# Substitutions in a helical minibinder against a Dabb family protein

The surface that the binder covered on its target, a Dabb family protein from Rhodoferax sp., was mostly helical. Alanines made up much of it, interspersed with glutamines, with an arginine at one end and a pair of valines toward the other. The binder, a 69-residue miniprotein, laid two helices across this patch.

Target sequence: MIHHCVFIHFRPEITAATQQGLWDELRALVDEIPGLREVRAGANARFEDLDHGFADGFIAVFDDRAALAAYQAHPAHQATGAKLVQAALGGVQGLMVFDLDLP

Starting binder sequence: SKKEVFALAKRIFKTAEKSVGAAANELKKQGNPKLGKDIAEFMLQSVMRTLAAYAAENGLTVTVEDLAN

This is the structural model for those sequences.
């Protein structure tokens, strides 16, 4: 099972409403992509305040590598992904991505 | 089977080529063609890494050339 974890350092002018729209687009993909189990998104709760500016993000859970590849290739994900890179401080430099391959 | 693994990997790669092109074109329309090209290259590389890992888990080694044909 793949946990695709993406943490974002948004540009300071990006509003909470814009962020929520991006999360809604990602959540909608659960119904469109076989093997995408769930998408959970939100802001860092800051219990330890150690995010280094990557204060918002999402976790998408996939059955396997083929499901992750299908998600990466999906046109709706590509459209939303481009918006995320554009909204991130420094483009891809404002994204931190972990792919955890867990039992 | 290895044939099924290759067929799926090829289908996903072909889908990625098409969808990445569309996303890059949208950024070009917004006046940011360099960012569009850079994102397209990054996104295709990511898909290829995932497909290579999928294939390798099933005993198959694939290259971009294998999947692009």
């Amino acid at each position: 099972m793949i946990h695709h974890c993406v943490f974002i350092h948004f540009r300071p002018e990006i509003t909470a409403a814009t962020q929520q729209g991006l999360w809604d687009e990602l959540r909608a993909l659960v119904d469109e992509i076989p093997g995408l189990r769930e998408v959970r998104a939100g802001a860092n709760a800051r219990f330890e305040d150690l995010d280094h500016g990557f204060a918002d993000g999402f976790i998408a859970v996939f059955d396997d590598r083929a499901a992750l590849a299908a998600y990466q290739a999906h046109p709706a994900h590509q459209a939303t992904g481009a918006k995320l890179v554009q909204a991130a401080l420094g483009g891809v430099q404002g994204l931190m991505v972990f792919d955890l391959d867990l039992p | 089977s290895k044939k099924e693994v290759f067929a799926l990997a090829k289908r996903i790669f072909k889908t990625a080529e098409k969808s990445v092109g569309a996303a890059a074109n949208e950024l070009k329309k917004q006046g940011n063609p360099k960012l569009g090209k850079d994102i397209a290259e990054f996104m295709l590389q990511s898909v290829m890494r995932t497909l290579a890992a999928y294939a390798a888990e099933n005993g198959l080694t694939v290259t971009v050339e294998d999947l692009a044909n």

The binder's first helix ran from target Ala69 and Ala70, over Ala73 and Gln78, to Gln86. Its second helix came back the other way, from target Val85 and Val92, past Gln72, to Arg65. Every structure and binding outcome described here was predicted by computer, and none was measured. Each mutant was built on and compared with the template, meaning the best design up to that point.

## L27Y

Binder Leu27, in the first helix, rested against target Gln86. With tyrosine there, computed binding stayed about level, and the starting design remained the template. The new side chain touched target Ala82 and Gln86, hydrogen bonding to Gln86 and to the Ala82 backbone. Such bonds may do little more than replace those the same groups make with water.

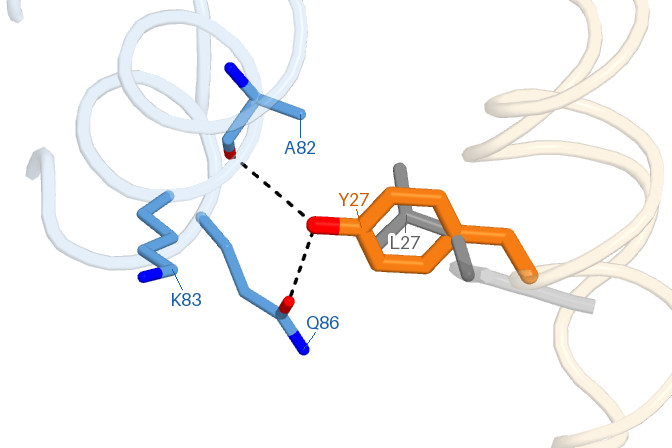
Binder substitution L27Y, with the old side chain in gray, the new one in orange, and target Ala82, Lys83 and Gln86 in blue. Each close-up shows one of several predicted models, with close polar atoms joined by dashes; the text counts only contacts that most of the models share.

## F42W

In the second helix, binder Phe42 lay on target Val92. The predicted effect of tryptophan was roughly neutral, and it was not kept. The larger ring reached target Val85 and Leu95 as well as Val92, so there was room for it, but the wider contact brought no evident benefit.

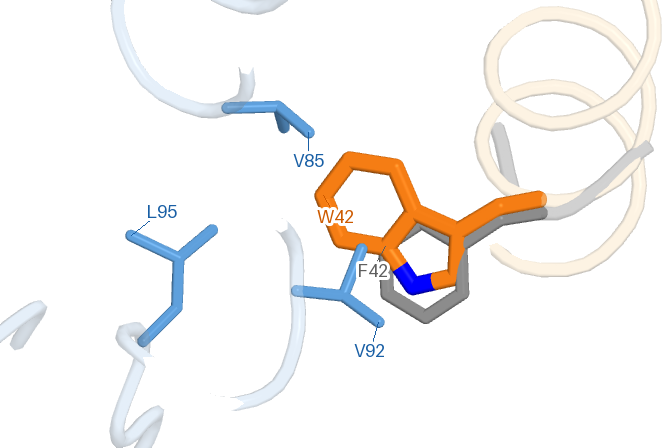
Binder substitution F42W beside target Val85, Val92 and Leu95.

## I12V

Binder Ile12, in the first helix, sat against target Ala69 and Ala70. Trimming it to valine sent computed binding far down, and the binder could no longer be placed reliably. Alanines barely project from a helix, so the binder probably needed the full reach of isoleucine to meet them.

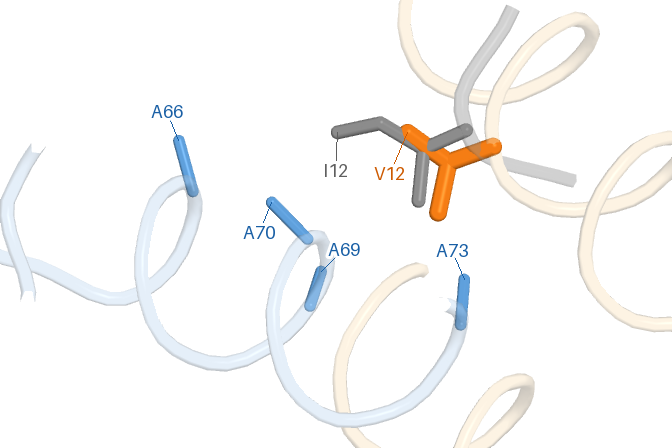
Binder substitution I12V with target Ala66, Ala69, Ala70 and Ala73.

## V47S

Val47, in the binder's second helix, leaned on target Gln72. The serine mutant was predicted to bind much worse. No dependable model of the complex emerged, but a smaller, polar side chain would plausibly lose the nonpolar contact with the glutamine's methylene groups.

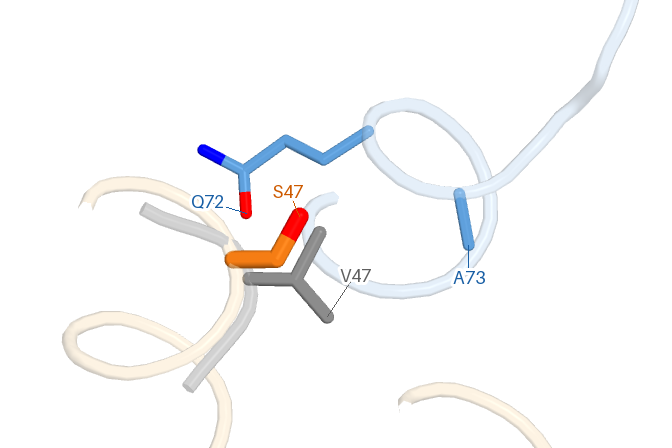
Binder substitution V47S next to target Gln72 and Ala73.

## T50L

Binder Thr50 nestled among target Leu68, Ala69 and Gln72 and hydrogen bonded to that glutamine. Leucine was predicted to destabilize the complex severely, leaving its arrangement uncertain and the template unchanged. Leucine lacks the hydroxyl and is also bulkier, and either difference could have mattered in so close a fit.

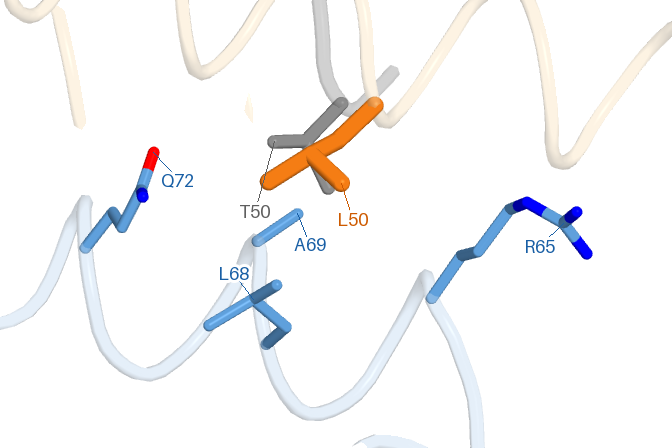
Binder substitution T50L among target Arg65, Leu68, Ala69 and Gln72.

## M43E

Met43, in the binder's second helix, lay across target Gln78 and Gly81. With glutamate in its place, computed binding went up sharply, and this mutant became the template. Glu43 gave up the contact with target Gly81 but stayed against Gln78 and formed a hydrogen bond to it. A carboxylate on a side chain of similar reach probably suited the glutamine's amide better than a thioether had.

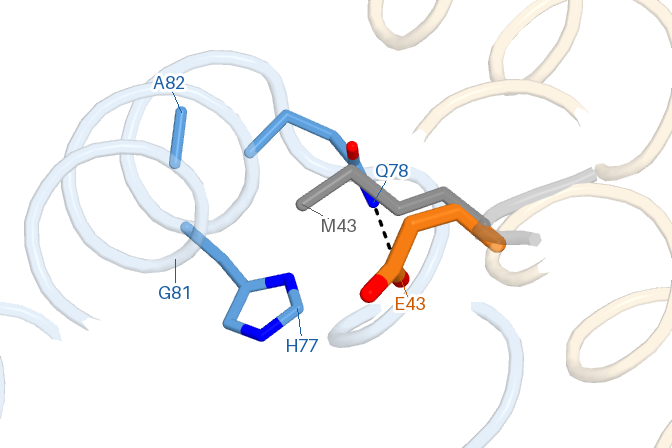
Binder substitution M43E with target His77, Gln78, Gly81 and Ala82.

## I12V+E43N+Y54W

In the new template, binder Ile12 touched target Ala69, binder Glu43 bonded to target Gln78, and binder Tyr54 covered target Ala66. Changed to valine, asparagine and tryptophan together, they gave a mutant that came out far behind in the prediction, with no trustworthy placement. I12V had been damaging alone and might have sufficed here, so little could be concluded about the other two substitutions.

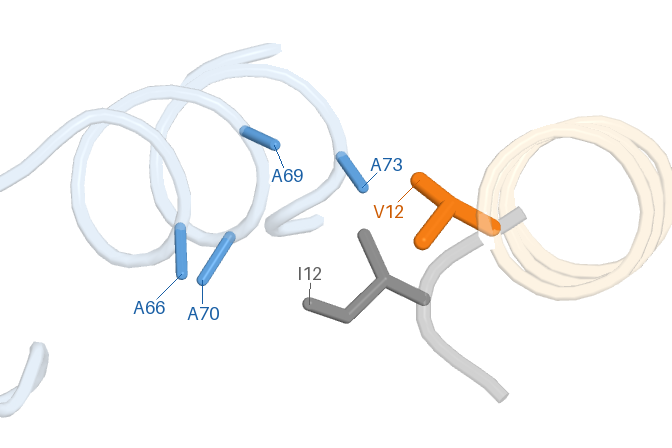
The I12V substitution of this triple mutant, with target Ala66, Ala69, Ala70 and Ala73.

## V20M+K37R+V47F

Binder Val20 contacted target Gln78, and binder Val47 contacted target Gln72, while the binder's Lys37 had no lasting partner across the interface. The predicted effect of enlarging all three was strongly negative, and the binding geometry was unresolved. A phenylalanine ring in a space occupied by valine could have pushed the helices apart, although it was not tested alone.

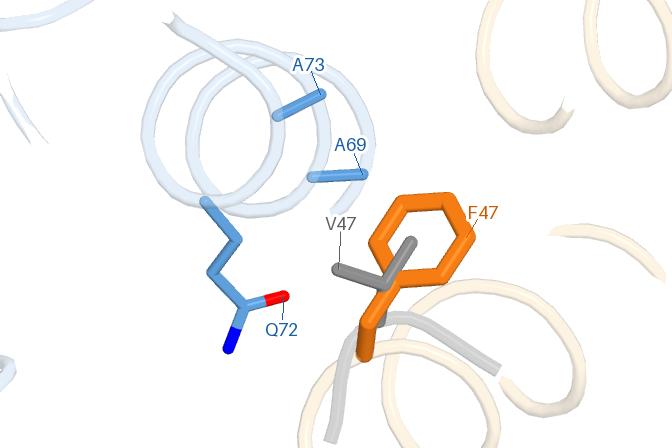
The V47F substitution of this triple mutant, near target Ala69, Gln72 and Ala73.

## I12K

Here lysine replaced binder Ile12, which rested on target Ala69. Computed binding fell steeply, and the binder found no well-defined position. Lysine has ample length, but the target's alanine methyl groups offer nothing to its charge. Taken with I12V, this suggested a need for both sufficient size and nonpolar character.

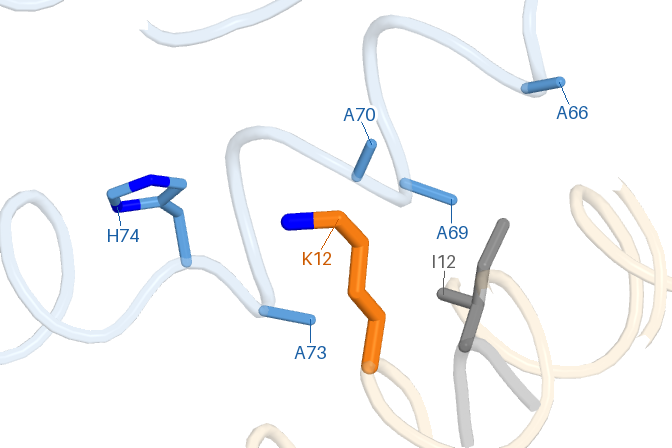
Binder substitution I12K with target Ala66, Ala69, Ala70, Ala73 and His74.

## S19A

Binder Ser19 hydrogen bonded to the backbone of target Ala73 and touched target Pro75 and Gln78. The alanine mutant was predicted to bind worse. It preserved the contacts with the proline and glutamine but lost the bond, which pointed to the hydroxyl as the useful part of this serine.

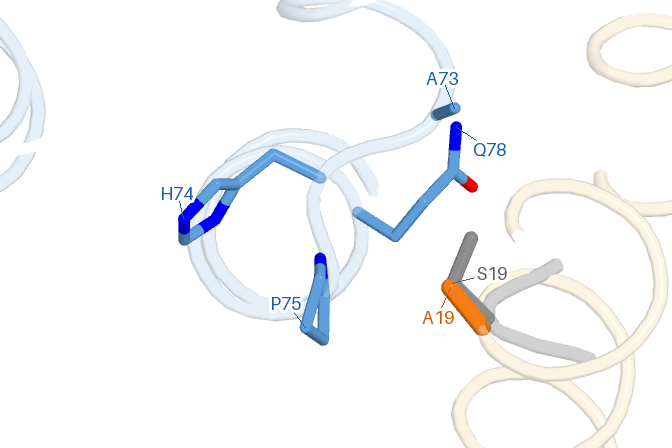
Binder substitution S19A beside target Ala73, His74, Pro75 and Gln78.

## L51Q

Leu51, in the binder's second helix, shared target Ala69 with binder Ile12 and Thr50. Glutamine at this position was predicted to destabilize the complex greatly. There was no reliable structure to inspect, but an amide would probably be costly to bury in this largely nonpolar cluster.

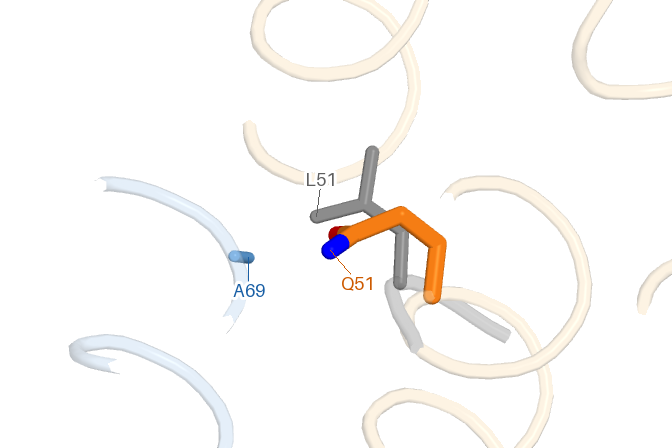
Binder substitution L51Q facing target Ala69.

## A53G

Binder Ala53 only grazed target Arg65. The glycine mutant came out about even in the prediction and was not adopted. Its contact with the arginine remained marginal, and binder Thr50 lost its packing against target Gln72, apparently at little cost.

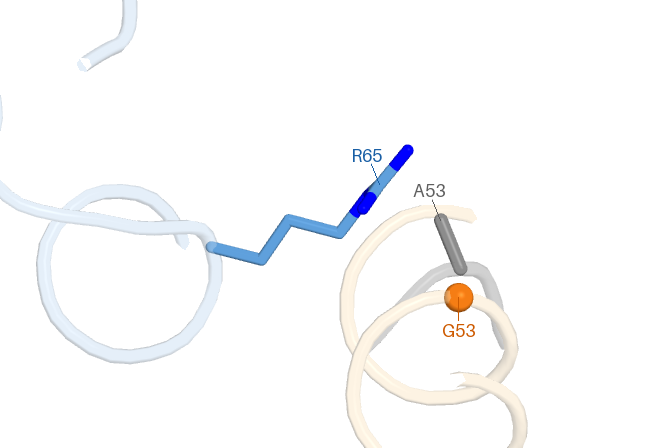
Binder substitution A53G near target Arg65.

## L27K+E43T+E57D

These substitutions spanned the interface: binder Leu27 lay on target Gln86, binder Glu43 bonded to target Gln78, and binder Glu57 lay against target Arg65 in a salt bridge. The mutant was predicted to bind far worse.

The binder's Lys27 scarcely reached its glutamine, Thr43 touched target Gln78 without a hydrogen bond, and Asp57 kept the salt bridge but not the packing. Binder Val47 gained contact with target Ala73, while binder Ser19 lost its bond to that residue and, along with binder Val20, its contact with target Gln78. The hold around that glutamine seemed to have loosened, though no single substitution could be blamed.

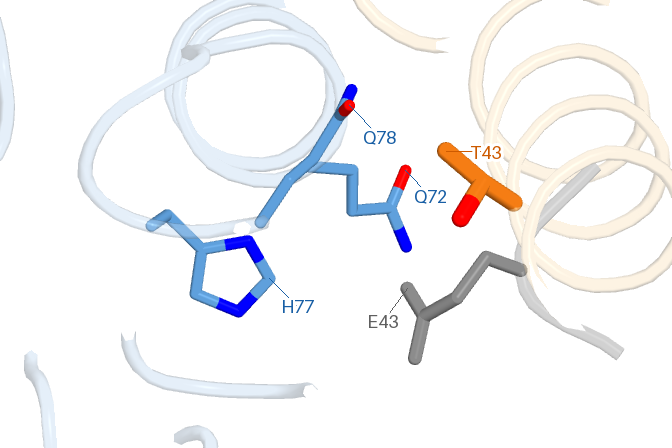
The E43T substitution of this triple mutant, with target Gln72, His77 and Gln78.

## E43I

Binder Glu43, the hydrogen bond partner of target Gln78, was next changed alone, to isoleucine. The predicted effect was large and negative, with no convincing bound arrangement. Isoleucine cannot make the bond, but neither could the original methionine, which still gave a defined complex. Branching close to the backbone may therefore have been an added liability.

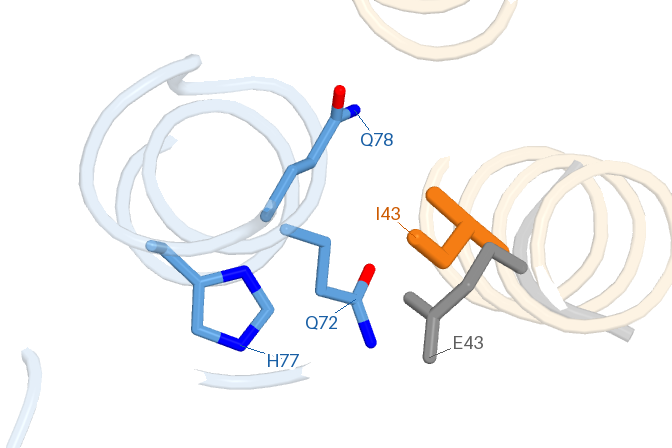
Binder substitution E43I with target Gln72, His77 and Gln78.

## I39L+E43D+A53S

Along the binder's second helix, Ile39 touched target Val85, Glu43 bonded to target Gln78, and Ala53 brushed target Arg65. When they became leucine, aspartate and serine, computed binding went far down and the docking became uncertain. Aspartate keeps the charge but is a methylene shorter, so it may have fallen short of the glutamine. The other substitutions could also have contributed.

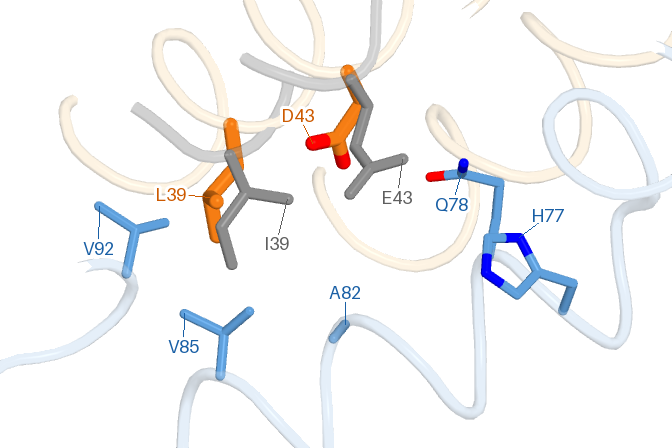
Binder substitutions E43D and I39L, laid onto the earlier design's pose, with target His77, Gln78, Ala82, Val85 and Val92.

## S46A

Binder Ser46 made only glancing contact with target Gln72. Alanine left computed binding essentially unchanged, and the M43E design remained the template. The contact stayed slight, suggesting that this hydroxyl, unlike that of binder Ser19, contributed little.

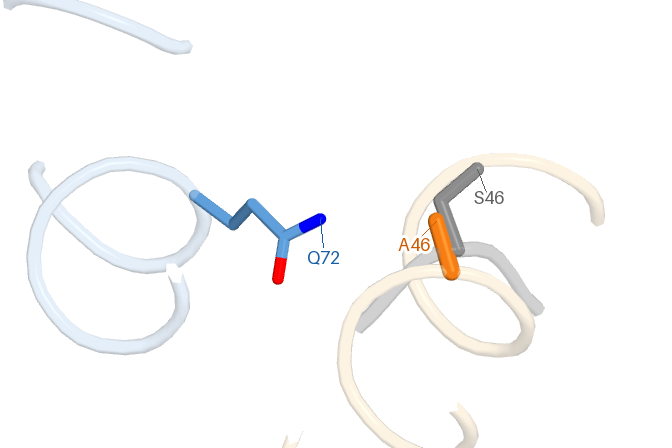
Binder substitution S46A near target Gln72.

## A16F+E17L+G36A

Binder Ala16 sat on target Ala73, whereas Glu17 in the binder's first helix and Gly36 in its second had no persistent contact with the target. This mutant came out ahead in the prediction, and all three substitutions joined M43E in the template.

Binder Phe16 still lay on target Ala73, the binder's Leu17 and Ala36 made no steady contact across the interface, and binder Ile39 regained a contact with target Ala82. The ring may have covered the alanine more fully, and replacing glycine with alanine often steadies a helix, but the contributions could not be separated.

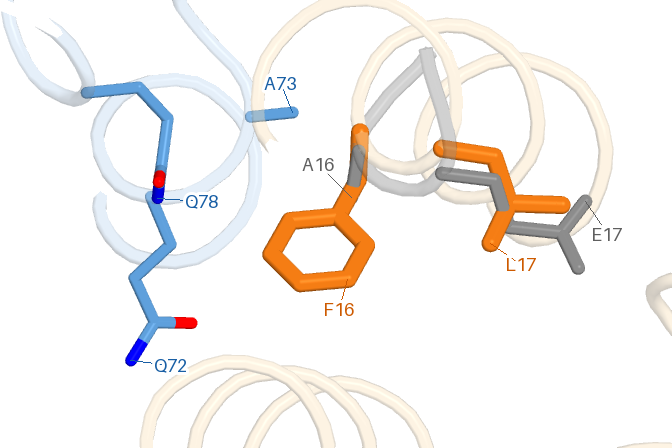
Binder substitutions A16F and E17L with target Gln72, Ala73 and Gln78.

## I39Y

Binder Ile39 now rested on target Ala82 and Val85. Tyrosine was predicted to stabilize the complex and was carried forward. It kept those contacts, extended over target Gly81 and Gln78, and hydrogen bonded to both the backbone and the side chain of that glutamine. Binder Leu35 gained contact with target Gly91, while binder Glu43 lost its packing on target Gln78 but retained its hydrogen bond. The absence of a side chain at target Gly81 probably left room for the ring to bring its hydroxyl to the glutamine.

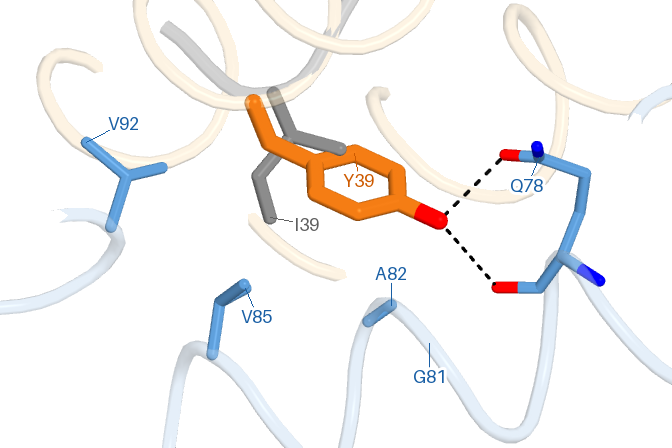
Binder substitution I39Y with target Gln78, Gly81, Ala82, Val85 and Val92.

## A16F+E17L+G36A+I39Y+M43E

The best design overall carried these five substitutions. It was predicted to bind far better than the starting design, and its interface was modelled with confidence.

Final binder sequence: SKKEVFALAKRIFKTFLKSVGAAANELKKQGNPKLAKDYAEFELQSVMRTLAAYAAENGLTVTVEDLAN

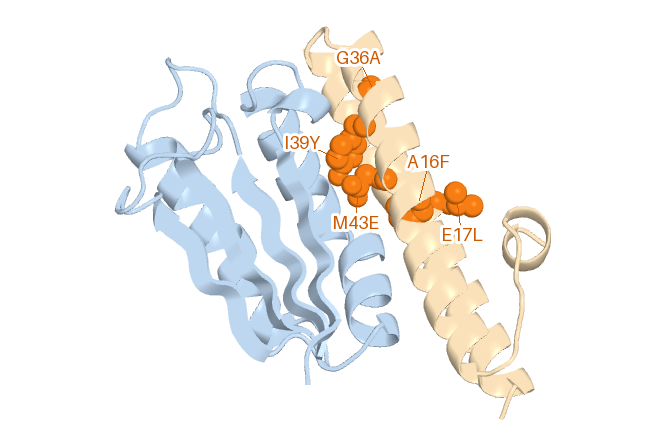
The whole final complex, with the target in pale blue, the binder in pale orange, and the side chains that differ from the start as orange spheres.

## What this target wanted from a binder

The predictions favored well-placed polar groups around target Gln78. These were glutamate at binder position 43 and tyrosine at 39, both bonding to the glutamine, and serine at 19, bonding to the nearby backbone of target Ala73. Over target Ala69 and Gln72 they favored keeping a close, mostly nonpolar fit from binder Ile12, Val47 and Leu51, with Thr50 supplying a small side chain and a hydroxyl. Binder Phe16, Leu17 and Ala36 were favored as a group. The binder's Tyr54 and Glu57 stayed against target Ala66 and Arg65, but neither was tested alone.

The changes to avoid, by the same predictions, were a shorter or charged side chain at binder position 12, polar ones at 47 or 51, leucine at 50, isoleucine at 43, and loss of the hydroxyl at 19. Shorter polar residues at 43 appeared only in combinations, all predicted to bind much worse. Larger aromatics at binder positions 27 and 42 added contacts without raising computed binding, and small changes at 46 and 53 made little difference.